The binder covered a patch of strands and loops on a YdhG-like domain-containing protein from Flavobacteriales, a surface that mixes a tryptophan and several tyrosines with lysines and arginines. The structures and binding changes described here all came from computational prediction, not from lab measurement.

Target: MKPSEVYILRQSSAFQEIIFYVISVIEQEIEGVELLFKWGIPYFYYHKKPFIYIAPNKTKGFVDVGFARGFQLHLHQSILIDENRNTVKSLRYFNIDSVDDSVLRDLIQEAKLLYKKIA

Starting nanobody (VHH): EVQLVESGGGLVQPGGSLRLSCAASGFTFDPDYGIGWVRRAPGKGEELVARINLGIGFTYYADSVKGRFTISADISKNTAYLQMNSLRVEDTAVYYCAREDLSSEEEYYFDIWGQGTLVTVSS

Backbone model:
Amino acid sequence: MKPSEVYILRQSSAFQEIIFYVISVIEQEIEGVELLFKWGIPYFYYHKKPFIYIAPNKTKGFVDVGFARGFQLHLHQSILIDENRNTVKSLRYFNIDSVDDSVLRDLIQEAKLLYKKIA
Amino acid sequence: EVQLVESGGGLVQPGGSLRLSCAASGFTFDPDYGIGWVRRAPGKGEELVARINLGIGFTYYADSVKGRFTISADISKNTAYLQMNSLRVEDTAVYYCAREDLSSEEEYYFDIWGQGTLVTVSS
């Protein structure tokens, strides 16, 4: 069993539902994306570079979906959380009902355009 | 030229505090990189004492320094810091700042190193 799968299965059922849905959307939208386990969390890499991480926060009660190049995104800026960070912006999901599918897919596709093949 | 320059080392008594700085030039702090602090005491190997992911802000600490040392980064100043509190004689070492290449498949791959700054903890 992969380290990311072990980590996800240890989360609450509510968090697991959000995390597995977000994973499925990313894998649907991005051909060739790799799900790794980095810095103790599930972390998608695209073209061998950090792309999107998924970090449950049990204390604050949300799943953090962070875009590694979030400051370079232009869509949905009122929804993305920077929290005094300078490169990453994230979506924060408190429950499955709060996941806006179109916003998530829009941001994933915009983020994809920021990545070039490794030459 | 890509460089890391450490400063802030010196002589301090046990229980004291120091703040080390690591100024970067020739590259900008971004999510492709991390910063690590590595120390080498006389006659000993290297020890990674702290690391920070410049994108997500996550940190790691060696057990020997947990609760006493804090790593941070200021992207606007292109500088990382190591706040060292409750210093002990065994913290005496040369402290090196190093850039971690997070695009590498190898974990803990440090590709750029500073010159080091000496920290001496003694009475």

Numbering runs sequentially along each chain rather than following an antibody scheme. In the starting model, the binder's R51, N53, I56 and F58 in CDR2 and L102 in CDR3 gathered around target W39. In CDR1, P31 rested against target A68 and T87, while D32 formed salt bridges with target K49 and R69. Framework residue I75 lay against target N86.

## Variant 1: D32I+G55I

The first variant modeled was D32I+G55I, and it appeared to impair binding severely relative to the start. D32 had paired with target K49 and R69, while G55 in CDR2 only grazed target T87 and V88. The variant could not be placed reliably on the target. Losing the charge or crowding the glycine site could each have hurt, but this pair did not separate the two. The starting design remained the current lead.

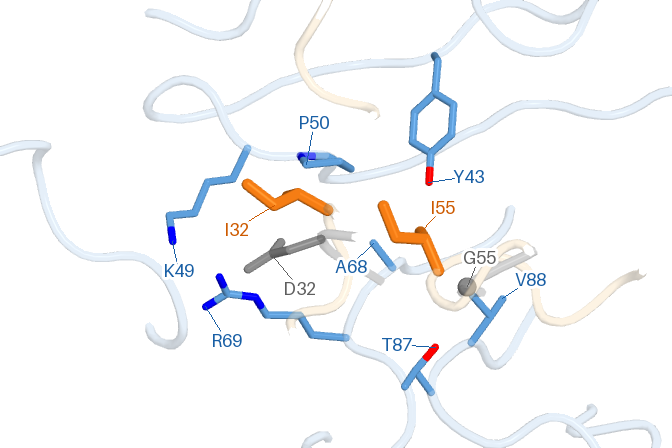
D32I+G55I near target K49, R69, T87 and V88, with old side chains in gray, new ones in orange and target residues in blue. In every panel, a dashed line is a polar contact in that particular model; the text follows the consensus of the predictions, so the two can differ.

## Variant 2: L102F

L102F appeared beneficial to predicted binding. The CDR3 leucine had leaned against target W39 and made a backbone hydrogen bond to target Y45. Phenylalanine kept both and also reached target P50, so the larger, flat ring probably covered more nonpolar surface without disturbing the backbone. This variant became the current lead.

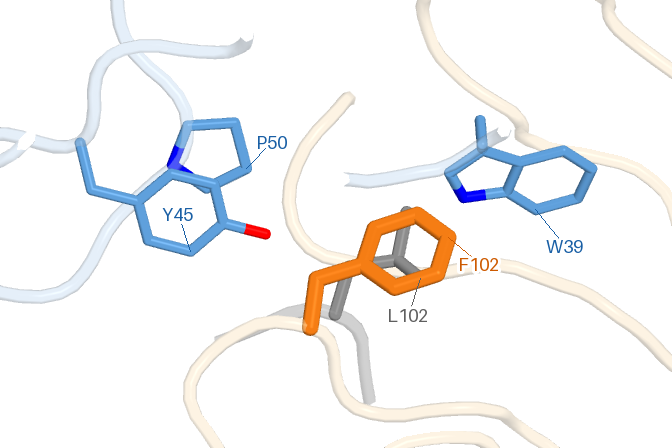
L102F with target W39, Y45 and P50.

## Variant 3: N53T

Checked in silico, N53T looked like a major downgrade from the current lead. The CDR2 asparagine had sat against target W39, and with threonine there was no dependable binding arrangement to inspect. Threonine branches at its beta carbon, right beside the backbone, and that shape may have fitted poorly next to the indole. The substitution was dropped.

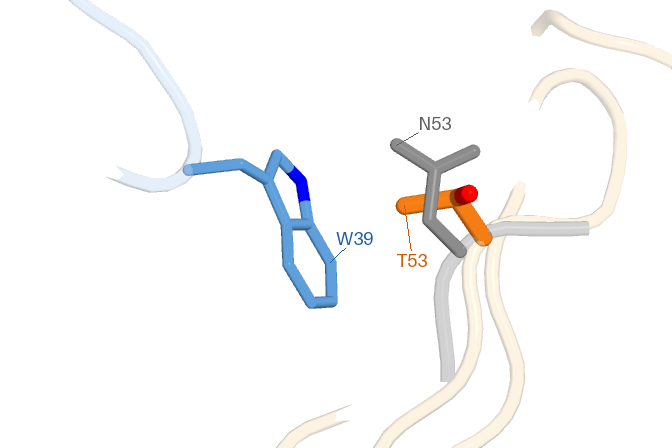
N53T beside target W39.

## Variant 4: D32V

Engineered into the current lead, D32V was predicted to loosen binding greatly. Valine has no charge with which to replace the aspartate's salt bridges to target K49 and R69, and the modeled complex became uncertain. With no second substitution involved, this suggested that the basic patch needed an acidic partner in CDR1. D32 stayed.

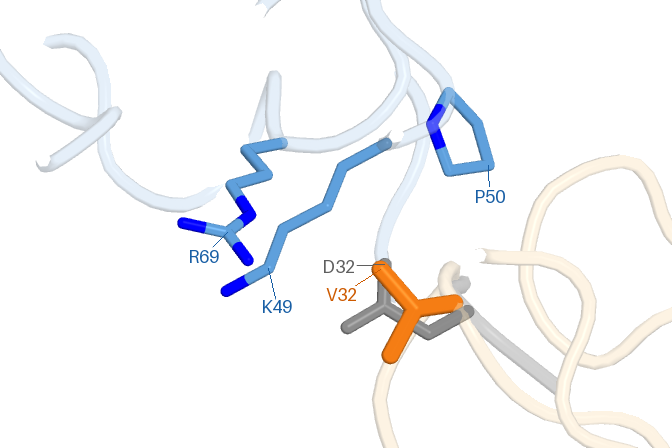
D32V with target K49, P50 and R69.

## Variant 5: I56F+F58N

Adding I56F+F58N was predicted to make binding weaker. In the current lead, I56 nestled among target W39, Y43 and Y53, and F58 also touched W39. The variant's own contacts were too uncertain to read. A phenyl ring may have been too large at binder position 56, or asparagine a poor neighbor for the tryptophan at position 58. Neither substitution was kept.

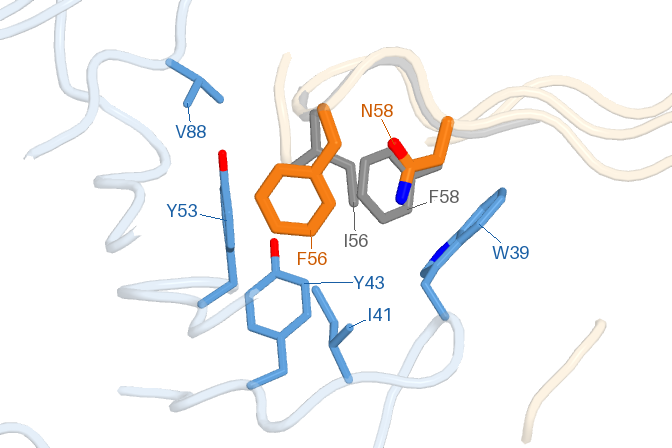
I56F+F58N among target W39, I41, Y43 and Y53.

## Variant 6: E100Y

The substitution modeled here was E100Y, and it appeared to impair binding badly. E100 in CDR3 had only brushed target W39, yet the tyrosine variant had no trustworthy placement. So slight a contact did not explain the loss, although an effect on the shape of CDR3 was possible. The current lead was unchanged.

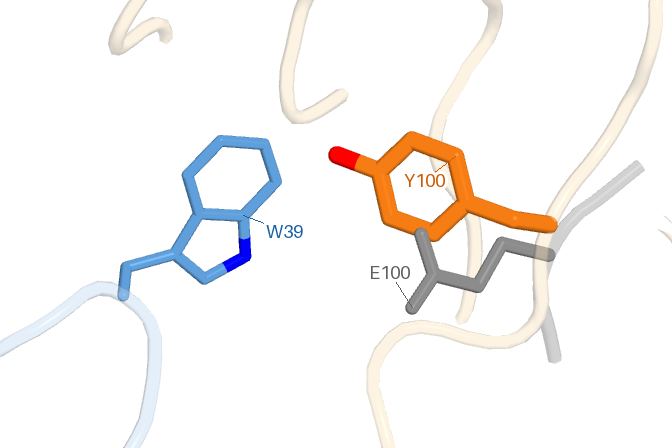
E100Y near target W39.

## Variant 7: N53F+F58G

N53F+F58G appeared largely inconsequential for predicted binding. Both original CDR2 residues had contacted target W39. F53 kept that contact and extended to target Y43, whereas G58 hardly reached W39. Elsewhere, binder P31 met target R69, and binder L54 and G55 gained backbone hydrogen bonds to target T87 and Y43, respectively.

One reading is that the ring gained at position 53 offset the ring lost at 58. Position 53 could evidently hold a large side chain, at least with glycine at 58. The pair was not carried forward.

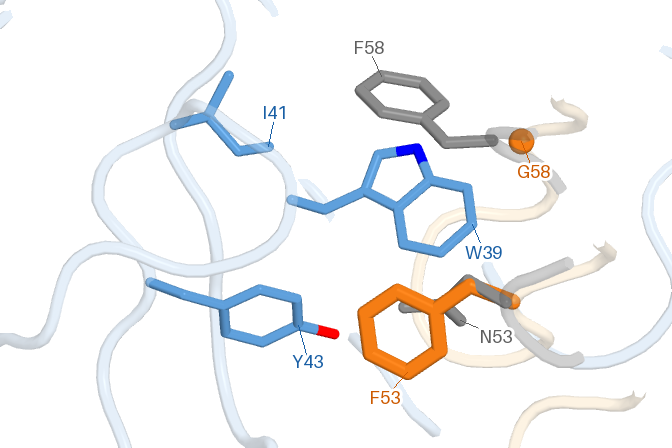
N53F+F58G with target W39, I41 and Y43.

## Variant 8: I52Y+Y108G

In silico, I52Y+Y108G looked like an upgrade. Binder position 52 in CDR2 only skimmed target W39 both before and after, and position 108 in CDR3 had no consistent target contact as either residue. The contacts therefore did not explain the gain. A change in loop conformation was conceivable, but neither substitution could be credited alone. Both joined L102F in the current lead.

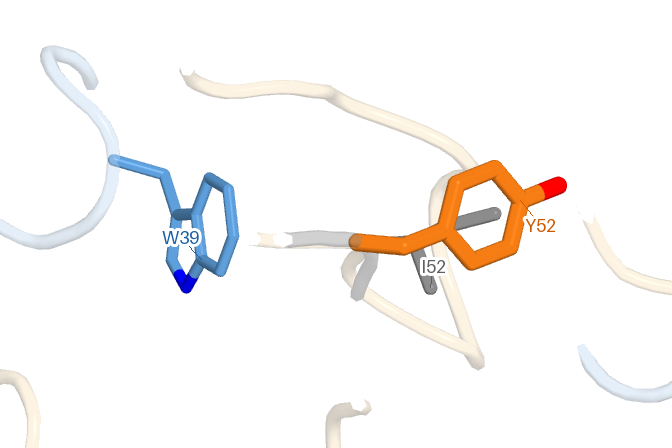
I52Y near target W39.

## Variant 9: I56P

Built into the current lead, I56P tightened predicted binding by a large margin. By this stage I56 was resting only against target Y53, and proline touched both Y53 and V88. Binder F58 also reached target Y53, while in CDR3, E105 gained a backbone hydrogen bond to target K38 and E107 settled against the same lysine.

Proline offers a compact nonpolar ring and restricts the backbone. It may have held CDR2 in a shape that seated the whole nanobody better, which would account for new contacts in another loop. This variant became the current lead.

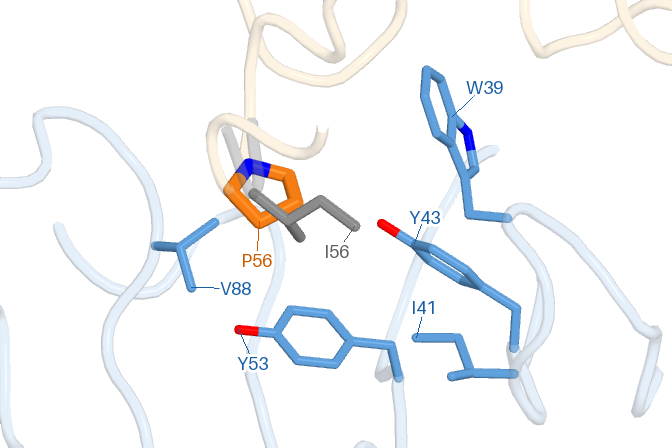
I56P with target W39, Y43, Y53 and V88.

## Variant 10: P31N+N53V

With P31N+N53V added, binding was expected to be much weaker. P31 had lain against target A68 and T87, and N53 against target W39, but no credible complex emerged for the variant. Valine is beta-branched like threonine, so the result fitted the earlier N53T loss. Removing the CDR1 proline could also have contributed. Both substitutions were discarded.

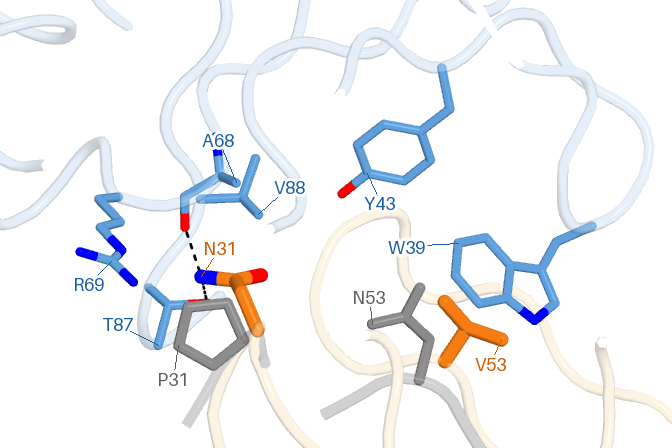
P31N+N53V with target W39, A68 and T87.

## Variant 11: N53T+P56F

This model carried N53T+P56F, which appeared to impair binding sharply. The original residues had contacted target W39 (from N53) and target Y53 and V88 (from P56), and the new ones could not be located with confidence. N53T had already been very damaging alone in an earlier lead, so the added cost of exchanging proline for phenylalanine was unknown. The current lead stood.

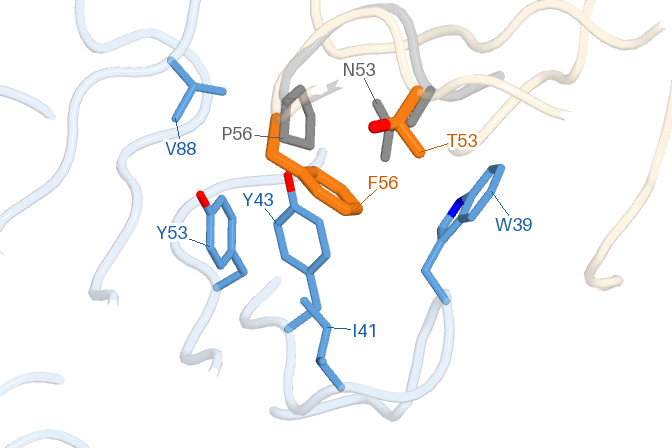
N53T+P56F among target W39, Y53 and V88.

## Variant 12: D32I

On its own, D32I appeared highly detrimental to predicted binding. Isoleucine still lay against target K49, as the aspartate had, but the salt bridges from this position to K49 and R69 were gone. Binder D30 picked up a salt bridge with target R69, apparently without making up the difference.

CDR3 suffered too: F102 lost its backbone hydrogen bond to target Y45, E105 lost its bond to target K38, and E107 no longer rested against K38. D32 thus seemed to help position the wider interface, and it was retained.

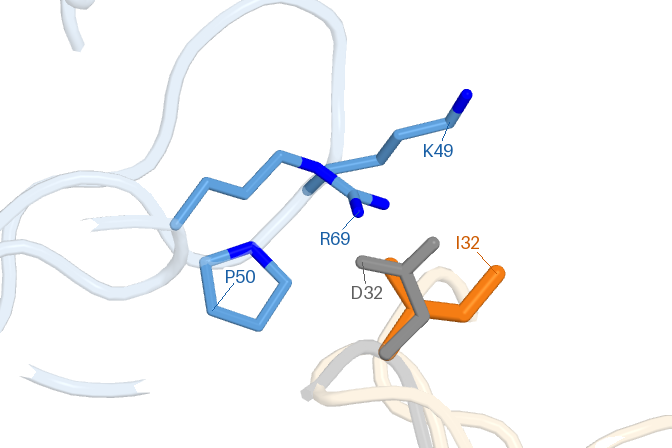
D32I beside target K49, P50 and R69.

## Variant 13: L54M

Checked computationally, L54M looked like a wash. The CDR2 leucine had made only glancing contact with target T87, whereas M54 formed a backbone hydrogen bond to target N86. Binder P31 also met target R69, and binder S103 hydrogen-bonded to the backbone of target K48. These extra contacts brought no clear predicted benefit, and the current lead kept leucine.

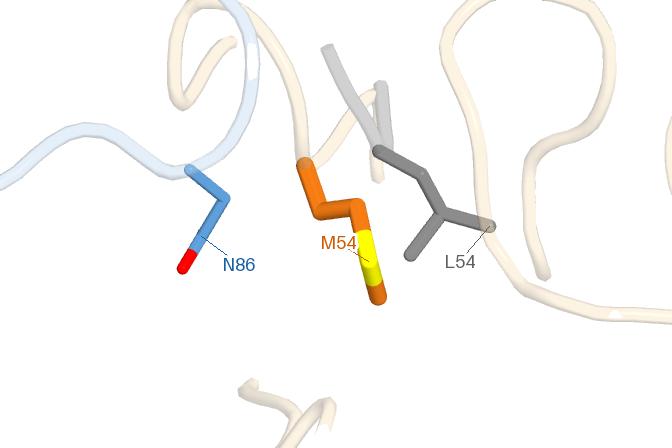
L54M next to target N86.

## Variant 14: G55I

Introduced alone into the current lead, G55I loosened modeled binding dramatically. G55 had made a backbone hydrogen bond to target T87. Isoleucine instead pressed against target Y43, Y53 and V88, and binder S104 gained a backbone hydrogen bond to target K38.

Added hydrophobic contact often helps, but glycine can adopt backbone angles that isoleucine strongly disfavors. The shape of the CDR2 turn and its bond to T87 probably mattered more than the new packing. G55 stayed.

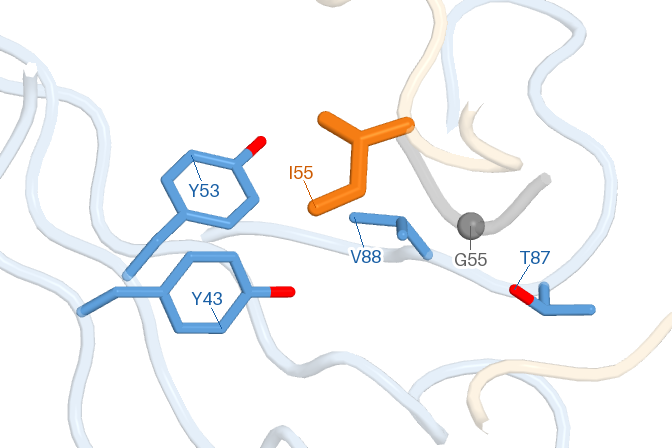
G55I with target Y43, Y53, T87 and V88.

## Variant 15: S103I+E107R

Adding S103I+E107R to CDR3 was predicted to make binding far weaker. S103 had scarcely touched target K48, and I103 made only marginal contact with target Y45 and K48. E107 had lain along target K38 and hydrogen-bonded to the backbone of target W39, whereas R107 merely grazed K38. Binder E105 also lost its backbone bond to K38, although binder P31 gained contact with target R69.

Placing a positive charge beside a lysine seemed the likelier cause, but E107R was not tested alone. The pair was rejected.

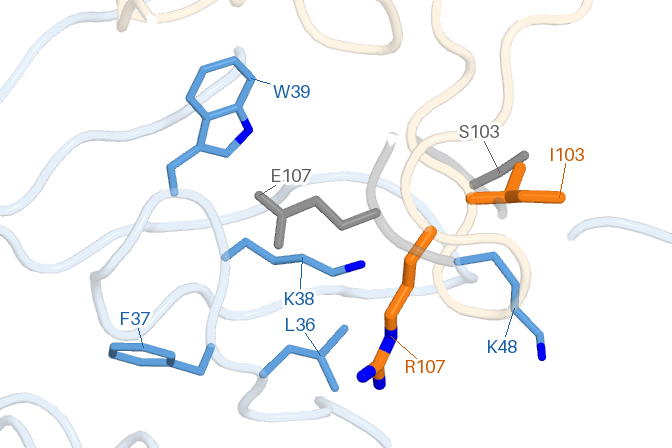
S103I+E107R near target K38, W39 and K48.

## Variant 16: R51Y

The model with R51Y appeared to have severely impaired binding. R51 in CDR2 had rested against target W39, and the tyrosine variant gave no reliable docking geometry. Arginine's flexible chain and flat cationic tip can suit an indole well, and a rigid, neutral ring may have been unable to reproduce that fit. R51 was kept.

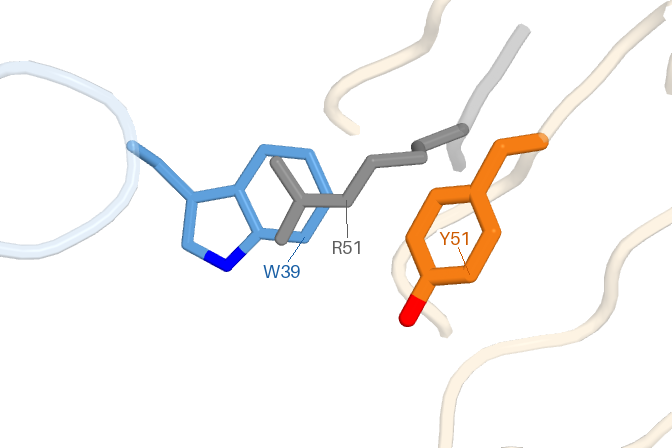
R51Y beside target W39.

## The best design and what the predictions favored

The best design was variant 9, carrying I52Y+I56P+L102F+Y108G. Its predicted binding was far better than that of the start, and its interface was modeled with confidence.

Final sequence: EVQLVESGGGLVQPGGSLRLSCAASGFTFDPDYGIGWVRRAPGKGEELVARYNLGPGFTYYADSVKGRFTISADISKNTAYLQMNSLRVEDTAVYYCAREDFSSEEEGYFDIWGQGTLVTVSS

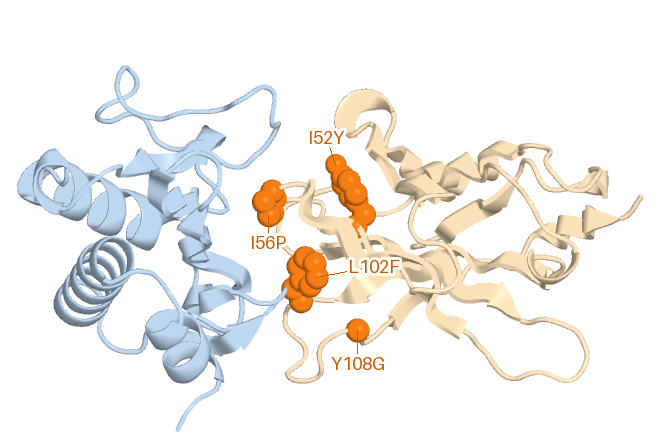
The whole final complex, with the target in pale blue, the binder in pale orange and the side chains that differ from the start as orange spheres.

The predictions favored a binder that closely surrounded target W39, here with R51, N53, F58 and F102. Phenylalanine beat leucine at binder position 102, where it also reached target P50. At position 56, a compact proline against target Y53 and V88 gave the largest gain, next to a glycine at 55 whose backbone bonded to target T87. Binder Y52 and G108 were favored as a pair, for reasons the contacts did not reveal.

Around that core, the models favored acidic residues opposite the target's basic ones. The evidence was strongest for binder D32 facing target K49 and R69, and suggestive for binder E107 beside target K38.

The predictions argued against hydrophobic replacements for D32, isoleucine at 55, tyrosine at 51 or 100, and threonine at 53. Valine at 53, phenylalanine at 56 and arginine at 107 were also suspect, though each was tried only alongside another substitution. Overall, matching charges and preserving loop shape seemed to count for more than simply adding contacts.